A tryptophan on a helix near the target's C terminus marked one edge of a largely helical site, where hydrophobic side chains lay among lysines and glutamates. The target was an ion transport peptide-like protein from Araneoidea spiders, possibly a single domain of it, and the binder was an antibody Fv. All structures and effects on binding described here were computed, not measured at the bench.

Target sequence: MLYRAVLVFMMALQIVSCDPWEDKFESVGCKGKYDKYKMAHLERICDECYELYKEQDIHLDCRSHCFGSGTFFKCMESVALSELRKQQVLHSWDILRRVN

Starting binder: VH: EVQLQQSGPELVQPGASVKISCKTSGYNFATHVVHWVKQSHGKSLEWIGGIHPRVDRTSYKQSFKDKATLTVDKSSSTAYMELNSLTSEDSAVYYCATMMFDYWGQGTLVTVSA VL: DILLTQSPAILSVSPGERVSFSCRASQSVLILLHWFQQRINGSPRLLIEYASDLESGIPSRFSGSGSGTDFTLTINSVESEDIADYYCQQLWSTPYTFGSGTKLEIK

Predicted structure:
């Protein structure tokens, strides 16, 4: 009984540790504080930008260096955010990138 | 090649209006904010505002909200700035610039004289 | 409005010297700071975007550093063609303010 409970617990730990947003956070080079909703927010900017430009390079360039390329900022301005929404995006950007 | 071509110099009387054009080429006009910047003689640059052509959204520095009006004509890829109720304090060179400030027009000199 | 304080107002150096321009923001602008060169009778020319990224076509003797509130533009070895006014600009929030400028003179 204990052996089976340990196996189920270990399998549950594997499932919980497989967060596709945290994998994406690491793969684009973010080193700040991981936050799933902030990641999704910045990813949406890049996706909307791709819909405007339809250029293959947008997908990679927008996300590169934890959204730290000129392409990300071009995308942010192109999607015509209000000032309030721009400040929210920049706050998310800072949290995802800031190393203590 | 990205180019911004501004209309020529203006000599105007106080109280008049002037409309400056900025014709663009070499990039997607509809998705790029056009910025406008003022530079009085011997002084620094002052951001006036910007306009996003696709959604027709404008943003202005507070001091210019009643002075400047930004518009676009998407069919000609041209941005416009109208300055109203001109005074001697409005005498300056006015620039248009692309969304990232990486390309600038040649400037338009506006001189307001009695 | 975010105030950008540039210092000094005038830099006077000899050809080949290393020179640095200072820009200090009244609040953090993260890395959203640009540097411009303006020669006499010319339009502003973007040199450095986002604090440290050298614009295409700008000589490698130019470099930028800093983040938050304190930023530096450096010319490693000044050339006569570098005679100009230099401005910083923040793009953190509207209005997108510019610094007062630093004039570079060559002795």
């Amino acid at each position: 009984m204990l052996y089976r409970a340990v196996l189920v617990f270990m399998m549950a730990l594997q499932i919980v540790s497989c967060d596709p947003w945290e994998d994406k956070f690491e793969s684009v080079g973010c080193k700040g504080k991981y936050d799933k909703y902030k990641m999704a927010h910045l990813e949406r900017i890049c996706d909307e930008c791709y819909e405007l430009y339809k250029e293959q390079d947008i997908h990679l360039d927008c996300r590169s260096h934890c959204f730290g390329s000129g392409t990300f900022f071009k995308c942010m301005e192109s999607v015509a955010l209000s000032e309030l929404r721009k400040q929210q995006v920049l706050h998310s950007w800072d949290i995802l990138r800031r190393v203590n | 090649e990205v180019q911004l071509q501004q209309s020529g110099p203006e000599l105007v009387q106080p109280g008049a209006s002037v409309k400056i054009s900025c014709k663009t080429s070499g990039y997607n006009f509809a998705t790029h904010v056009v910025h406008w910047v003022k530079q009085s003689h011997g002084k620094s640059l002052e951001w006036i505002g910007g306009i996003h052509p696709r959604v027709d959204r404008t943003s202005y520095k507070q001091s210019f909200k009643d002075k400047a009006t930004l518009t676009v004509d998407k069919s000609s890829s041209t941005a416009y700035m109208e300055l109203n109720s001109l005074t001697s304090e409005d005498s300056a060179v006015y620039y248009c610039a692309t969304m990232m400030f990486d390309y600038w027009g040649q400037g338009t000199l506006v001189t307001v004289s009695a | 409005d975010i105030l950008l304080t540039q210092s000094p107002a005038i830099l006077s150096v000899s050809p080949g010297e290393r020179v640095s321009f200072s820009c200090r923001a009244s609040q953090s602008v993260l890395i959203l700071l640009h540097w411009f060169q303006q020669r006499i009778n010319g339009s502003p020319r973007l040199l450095i975007e986002y604090a440290s990224d050298l614009e295409s076509g700008i000589p490698s003797r130019f470099s930028g550093s800093g983040s938050g509130t304190d930023f530096t533009l450096t010319i490693n070895s000044v050339e006569s063609e570098d005679i100009a006014d230099y401005y910083c600009q923040q793009l953190w929030s509207t209005p997108y303010t510019f610094g007062s400028g630093t004039k570079l003179e060559i002795k």

Numbering ran sequentially along each chain rather than following an antibody scheme. Binder residues carry HC (heavy chain) or LC (light chain), and unprefixed residues belong to the target. Each variant was built on and compared with the reference, the best design up to that point.

Variant 1, LC S93N in CDR-L3, scored far below the starting design. Serine and asparagine both only grazed Glu83 and Gln87, so the contacts did not explain the drop.

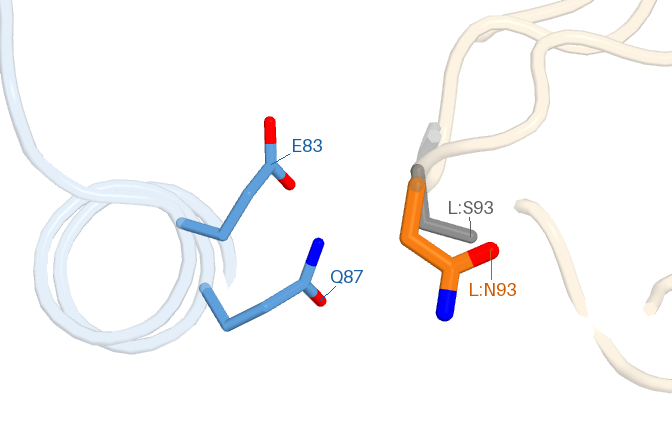
LC S93N near Glu83 and Gln87, with the old side chain gray, the new one orange and target residues blue. Dashes in these pictures mark polar contacts in a single prediction; the text follows the consensus of the predictions, so the two can differ.

Variant 2, LC L32N in CDR-L1, came out far behind in the prediction. The leucine had rested against Phe73 and Leu90, whereas asparagine reached only Phe73. A polar amide was probably a poor cover for this hydrophobic patch.

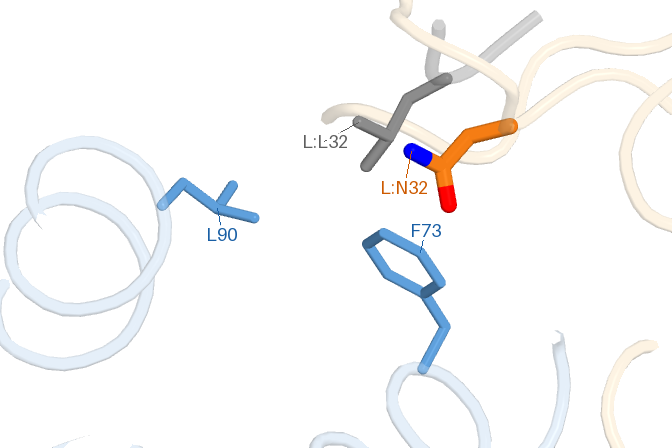
LC L32N with Phe73 and Leu90.

Variant 3, HC R54G with HC R57K in CDR-H2, left the prediction essentially unchanged. Glycine gave up the contact of HC Arg54 with Leu52. HC Arg57 had hydrogen-bonded to the backbone of Ala80 and Leu81, and lysine retained only the Leu81 interaction. Neither arginine appeared essential.

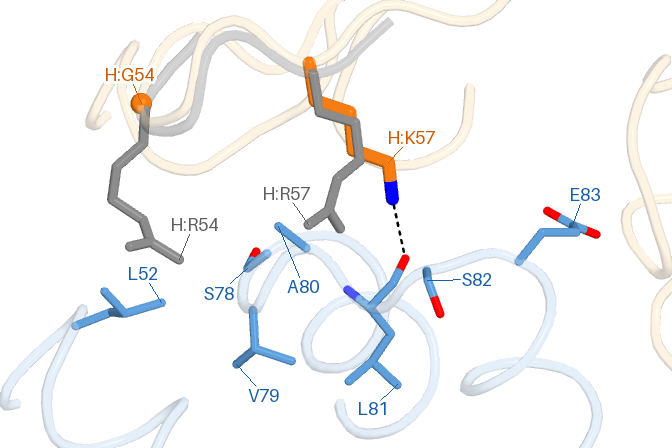
HC R54G and HC R57K with Leu52 and the stretch from Ser78 to Glu83.

Variant 4, HC M100S in CDR-H3, was computed to be favorable and became the reference. Methionine had lain against Phe73 and Lys74. Serine kept the Lys74 contact and added a hydrogen bond to Glu77, while LC Ile31 gained contact with Phe73. A small hydroxyl group may have suited these charged neighbors better than a long nonpolar chain.

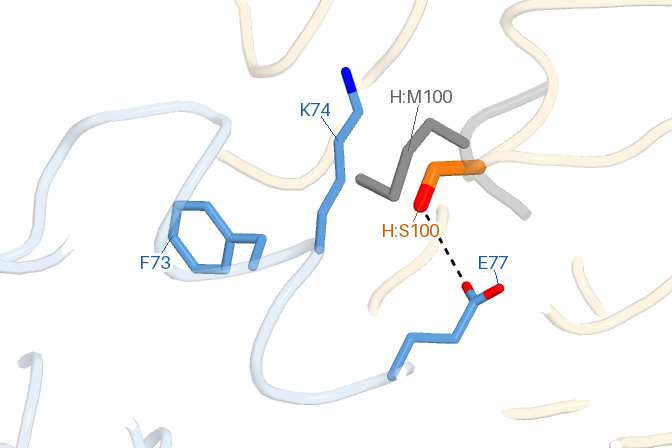
HC M100S with Phe73, Lys74 and Glu77.

Variant 5, HC T31Y in CDR-H1, scored level with the reference. Tyrosine traded the threonine's hydrogen bond with Tyr53 for one with the Leu52 backbone, and it leaned on both residues. The main-chain bond to Ser78 persisted. The position evidently had room for a ring but gained nothing overall from it.

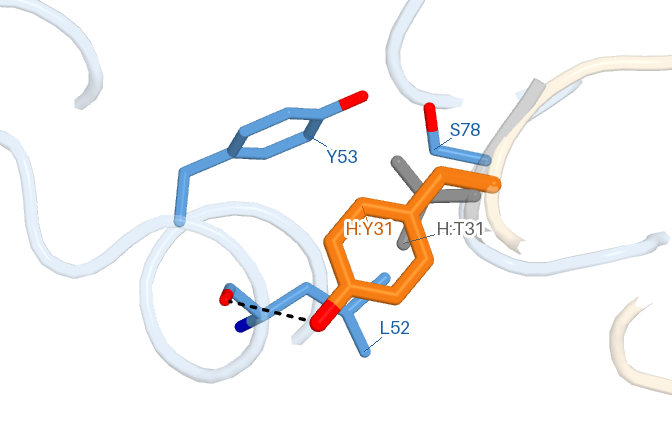
HC T31Y with Leu52, Tyr53 and Ser78.

Variant 6, HC V33M in CDR-H1, was computed to be neutral. Methionine touched Glu77 as valine had, but the main-chain hydrogen bond to that residue was lost. New bonds elsewhere, including one from HC His35 to Glu77, may have compensated.

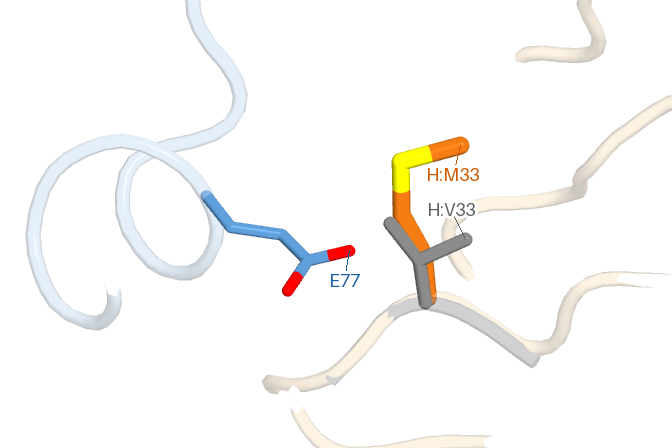
HC V33M with Glu77.

Variant 7, HC R54I with LC L32F, fell far behind in the prediction. HC Arg54 had contacted Leu52 and bonded to the backbone of Ser78 and Val79, while LC Leu32 had covered Phe73 and Leu90. The new complex could not be modelled reliably, so neither its contacts nor the responsible substitution could be identified.

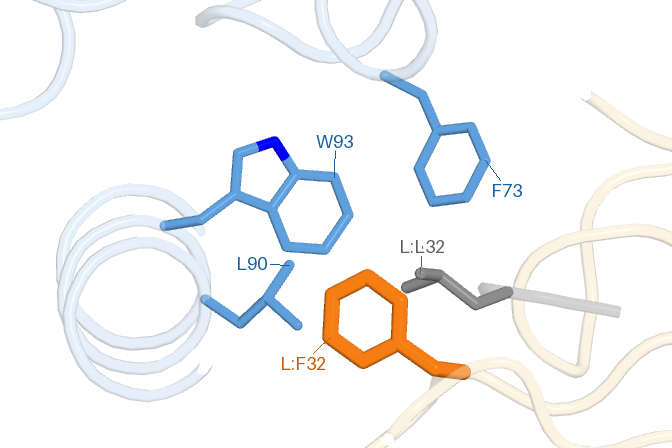
LC L32F with Phe73, Leu90 and Trp93.

Variant 8, HC T31L with HC D102A, came out ahead in the prediction and replaced the reference. Leucine gave up the hydrogen bond to Tyr53 for nonpolar contact with Leu52 and Tyr53, keeping the main-chain bond to Ser78. Alanine, in CDR-H3, removed a salt bridge to Lys74 and made no lasting contact. Covering the hydrophobic pair may have helped, but tyrosine had done so without benefit, and neither substitution was tested alone.

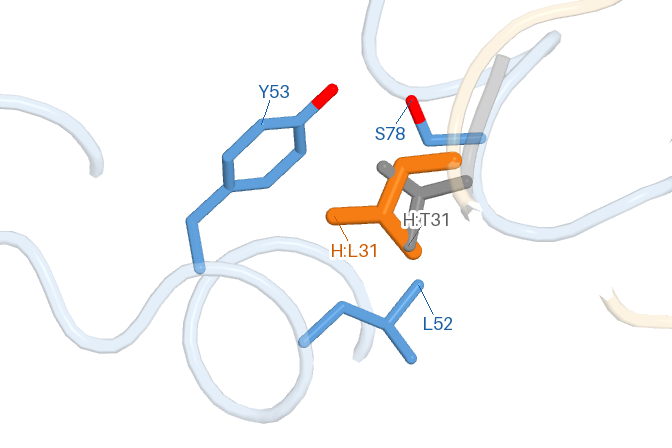
HC T31L with Leu52, Tyr53 and Ser78.

Variant 9, HC R57Q with LC W92F, was expected to enhance affinity, and both substitutions were carried forward. Glutamine only brushed Ala80 and Leu81, forfeiting the arginine's hydrogen bonds. Phenylalanine in CDR-L3 preserved the tryptophan's contacts with Gln87 and Leu90 and its main-chain bonds to Lys86 and Gln87. Elsewhere, HC His32, HC His35 and HC His52 gained contacts with Tyr53, Glu77 and Ser78, respectively, while a few others lapsed. The benefit might have reflected this resettling and could not be assigned to either substitution.

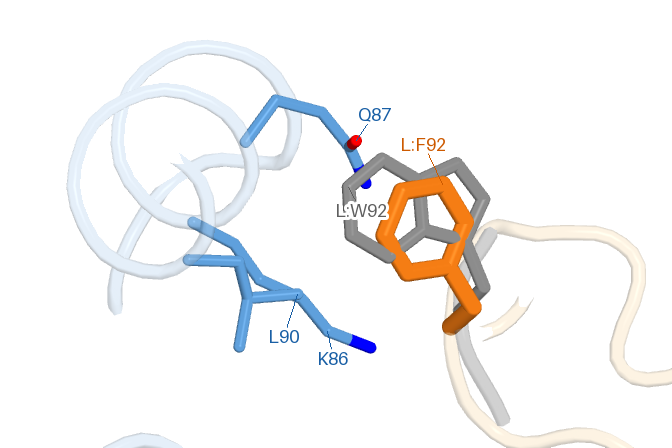
LC W92F with Lys86, Gln87 and Leu90.

Variant 10, LC E49I with LC F92E, scored below the new reference. Isoleucine abolished a framework salt bridge to Lys74. Glutamate still reached Leu90 but lost the ring's contact with Gln87 and the main-chain bond to Lys86, and the recently gained histidine contacts disappeared. A carboxylate beside Leu90 was plausibly costly, although the effects were not separable.

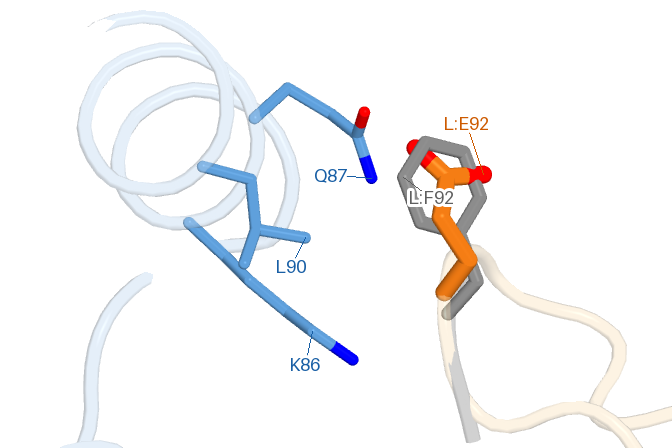
LC F92E with Lys86, Gln87 and Leu90.

Variant 11, HC R54Y with LC Y50T, was computed to be unfavorable. The incoming tyrosine lost the arginine's hold on Leu52 and the Ser78 backbone. In CDR-L2, LC Tyr50 had spanned Gly70 and Phe73, but threonine met only Phe73. Glycine leaves a helix surface open to a flat ring, which a short side chain probably could not replace, though either substitution may have contributed.

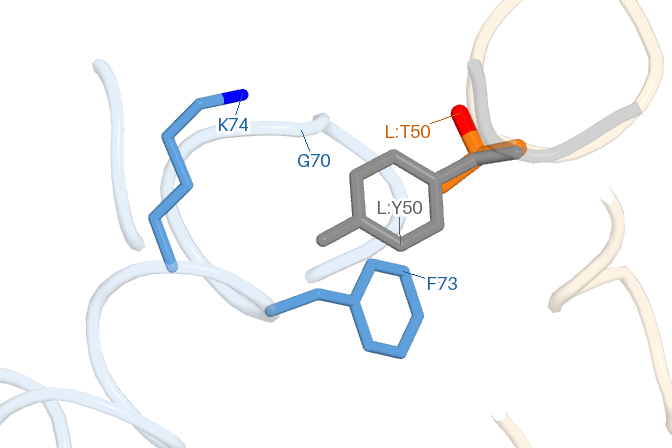
LC Y50T with Gly70, Phe73 and Lys74.

Variant 12, HC V33N with LC D53T, came out even in the prediction. Asparagine kept the valine's contact with Glu77 and added side-chain and main-chain hydrogen bonds to it, while threonine lost the aspartate's faint contact with Gly70 in CDR-L2. The new bonds may merely have repaid the cost of removing water from the polar groups.

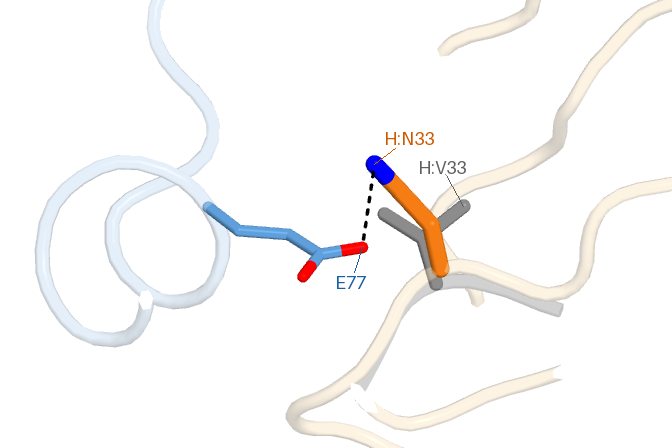
HC V33N with Glu77.

Variant 13, LC Y50G with LC S93R, was expected to reduce affinity. Glycine removed the tyrosine's contacts with Gly70 and Phe73, and arginine, like serine, only skimmed Glu83, Lys86 and Gln87. The missing ring was a plausible cause, but the earlier result for LC S93N kept both substitutions under suspicion.

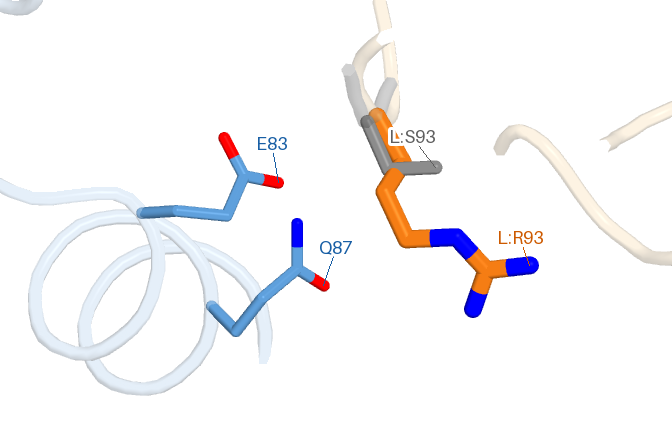
LC S93R with Glu83 and Gln87.

Variant 14, HC R54W with LC F92I, came out behind in the prediction. Tryptophan maintained contact with Leu52 but not the bond to Ser78. Isoleucine lost the ring's contacts with Gln87 and Leu90 and the main-chain bond to Lys86, and LC Leu30 also parted from Leu90. Hydrophobicity alone seemed insufficient at LC position 92, although the HC substitution confounded that reading.

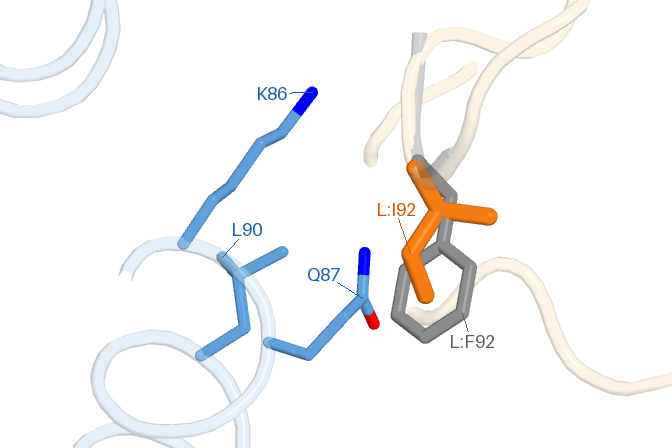
LC F92I with Lys86, Gln87 and Leu90.

Variant 15, LC L32F with LC T94V, scored about the same as the reference. Phenylalanine retained Phe73 and Leu90 and extended to Trp93. Valine in CDR-L3 reproduced the threonine's side-chain contact and main-chain bond with Glu83. The tolerance of LC L32F here cast suspicion on HC R54I in variant 7, though the references differed.

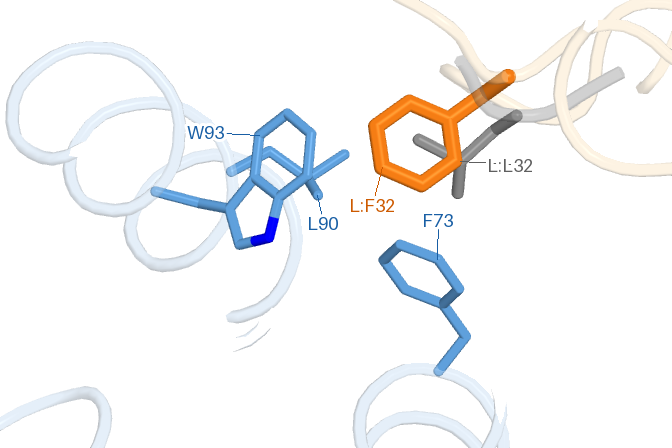
LC L32F with Phe73, Leu90 and Trp93.

Variant 16, HC H32L with LC E49W, was not expected to alter affinity appreciably. Leucine in CDR-H1 exchanged the histidine's hydrogen bond and contact with Tyr53 for contacts with Lys74 and Glu77. Tryptophan removed the Lys74 salt bridge without replacing it. That bridge thus appeared dispensable, pointing tentatively to LC F92E as the liability in variant 10.

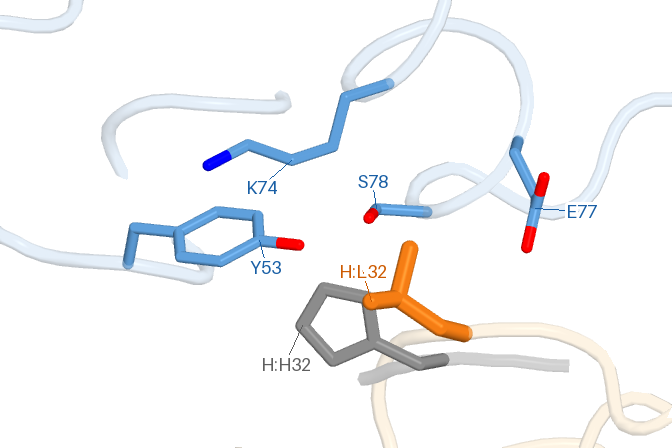
HC H32L with Tyr53, Lys74, Glu77 and Ser78.

Variant 17, LC T94L, made no clear difference to the prediction. Leucine lay against Glu83 and kept the main-chain hydrogen bond, as threonine and valine had, suggesting that the hydroxyl group was unnecessary.

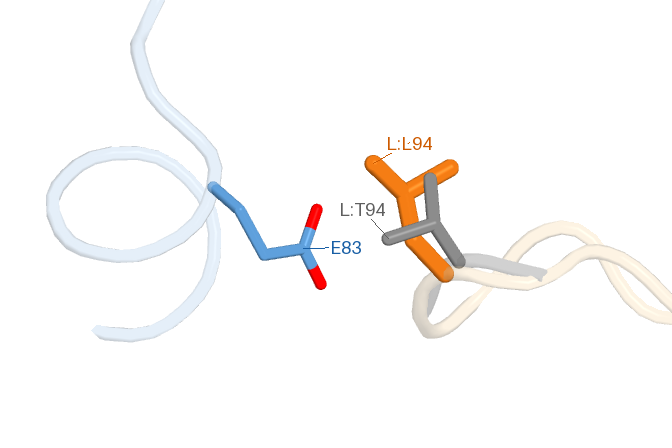
LC T94L with Glu83.

The best design overall was variant 9, which carried HC T31L, HC R57Q, HC M100S, HC D102A and LC W92F. It scored far above the starting design, and its interface was modelled with confidence.

Final binder: VH: EVQLQQSGPELVQPGASVKISCKTSGYNFALHVVHWVKQSHGKSLEWIGGIHPRVDQTSYKQSFKDKATLTVDKSSSTAYMELNSLTSEDSAVYYCATMSFAYWGQGTLVTVSA VL: DILLTQSPAILSVSPGERVSFSCRASQSVLILLHWFQQRINGSPRLLIEYASDLESGIPSRFSGSGSGTDFTLTINSVESEDIADYYCQQLFSTPYTFGSGTKLEIK

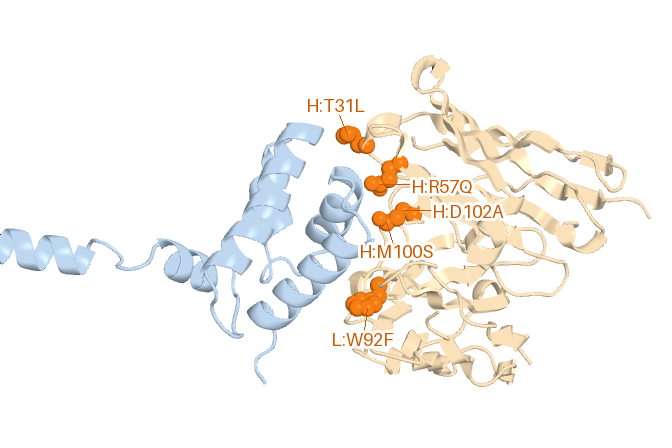
The final complex, with the target pale blue, the binder pale orange and side chains differing from the start shown as orange spheres.

Taken together, the predictions favored hydrophobic cover over Phe73, Leu90 and Trp93, supplied by LC Leu30, LC Ile31 and leucine or phenylalanine at LC position 32. They also appeared to favor rings at LC position 50, over Gly70 and Phe73, and at LC position 92, against Gln87 and Leu90, although that evidence came from paired substitutions. On the heavy chain, HC Leu31 covered Leu52 and Tyr53, while HC His35 and HC His52 hydrogen-bonded around Glu77 and Ser78. Serine was preferred to methionine at HC position 100, even though its Glu77 bond was not evident in the final model. HC position 33 and LC position 94 were permissive, and salt bridges to Lys74 seemed optional. The predictions argued most directly against asparagine at LC positions 32 and 93. More tentatively, they disfavored removing either LC ring or placing a bulky hydrophobic residue at HC position 54, where arginine or glycine was accommodated.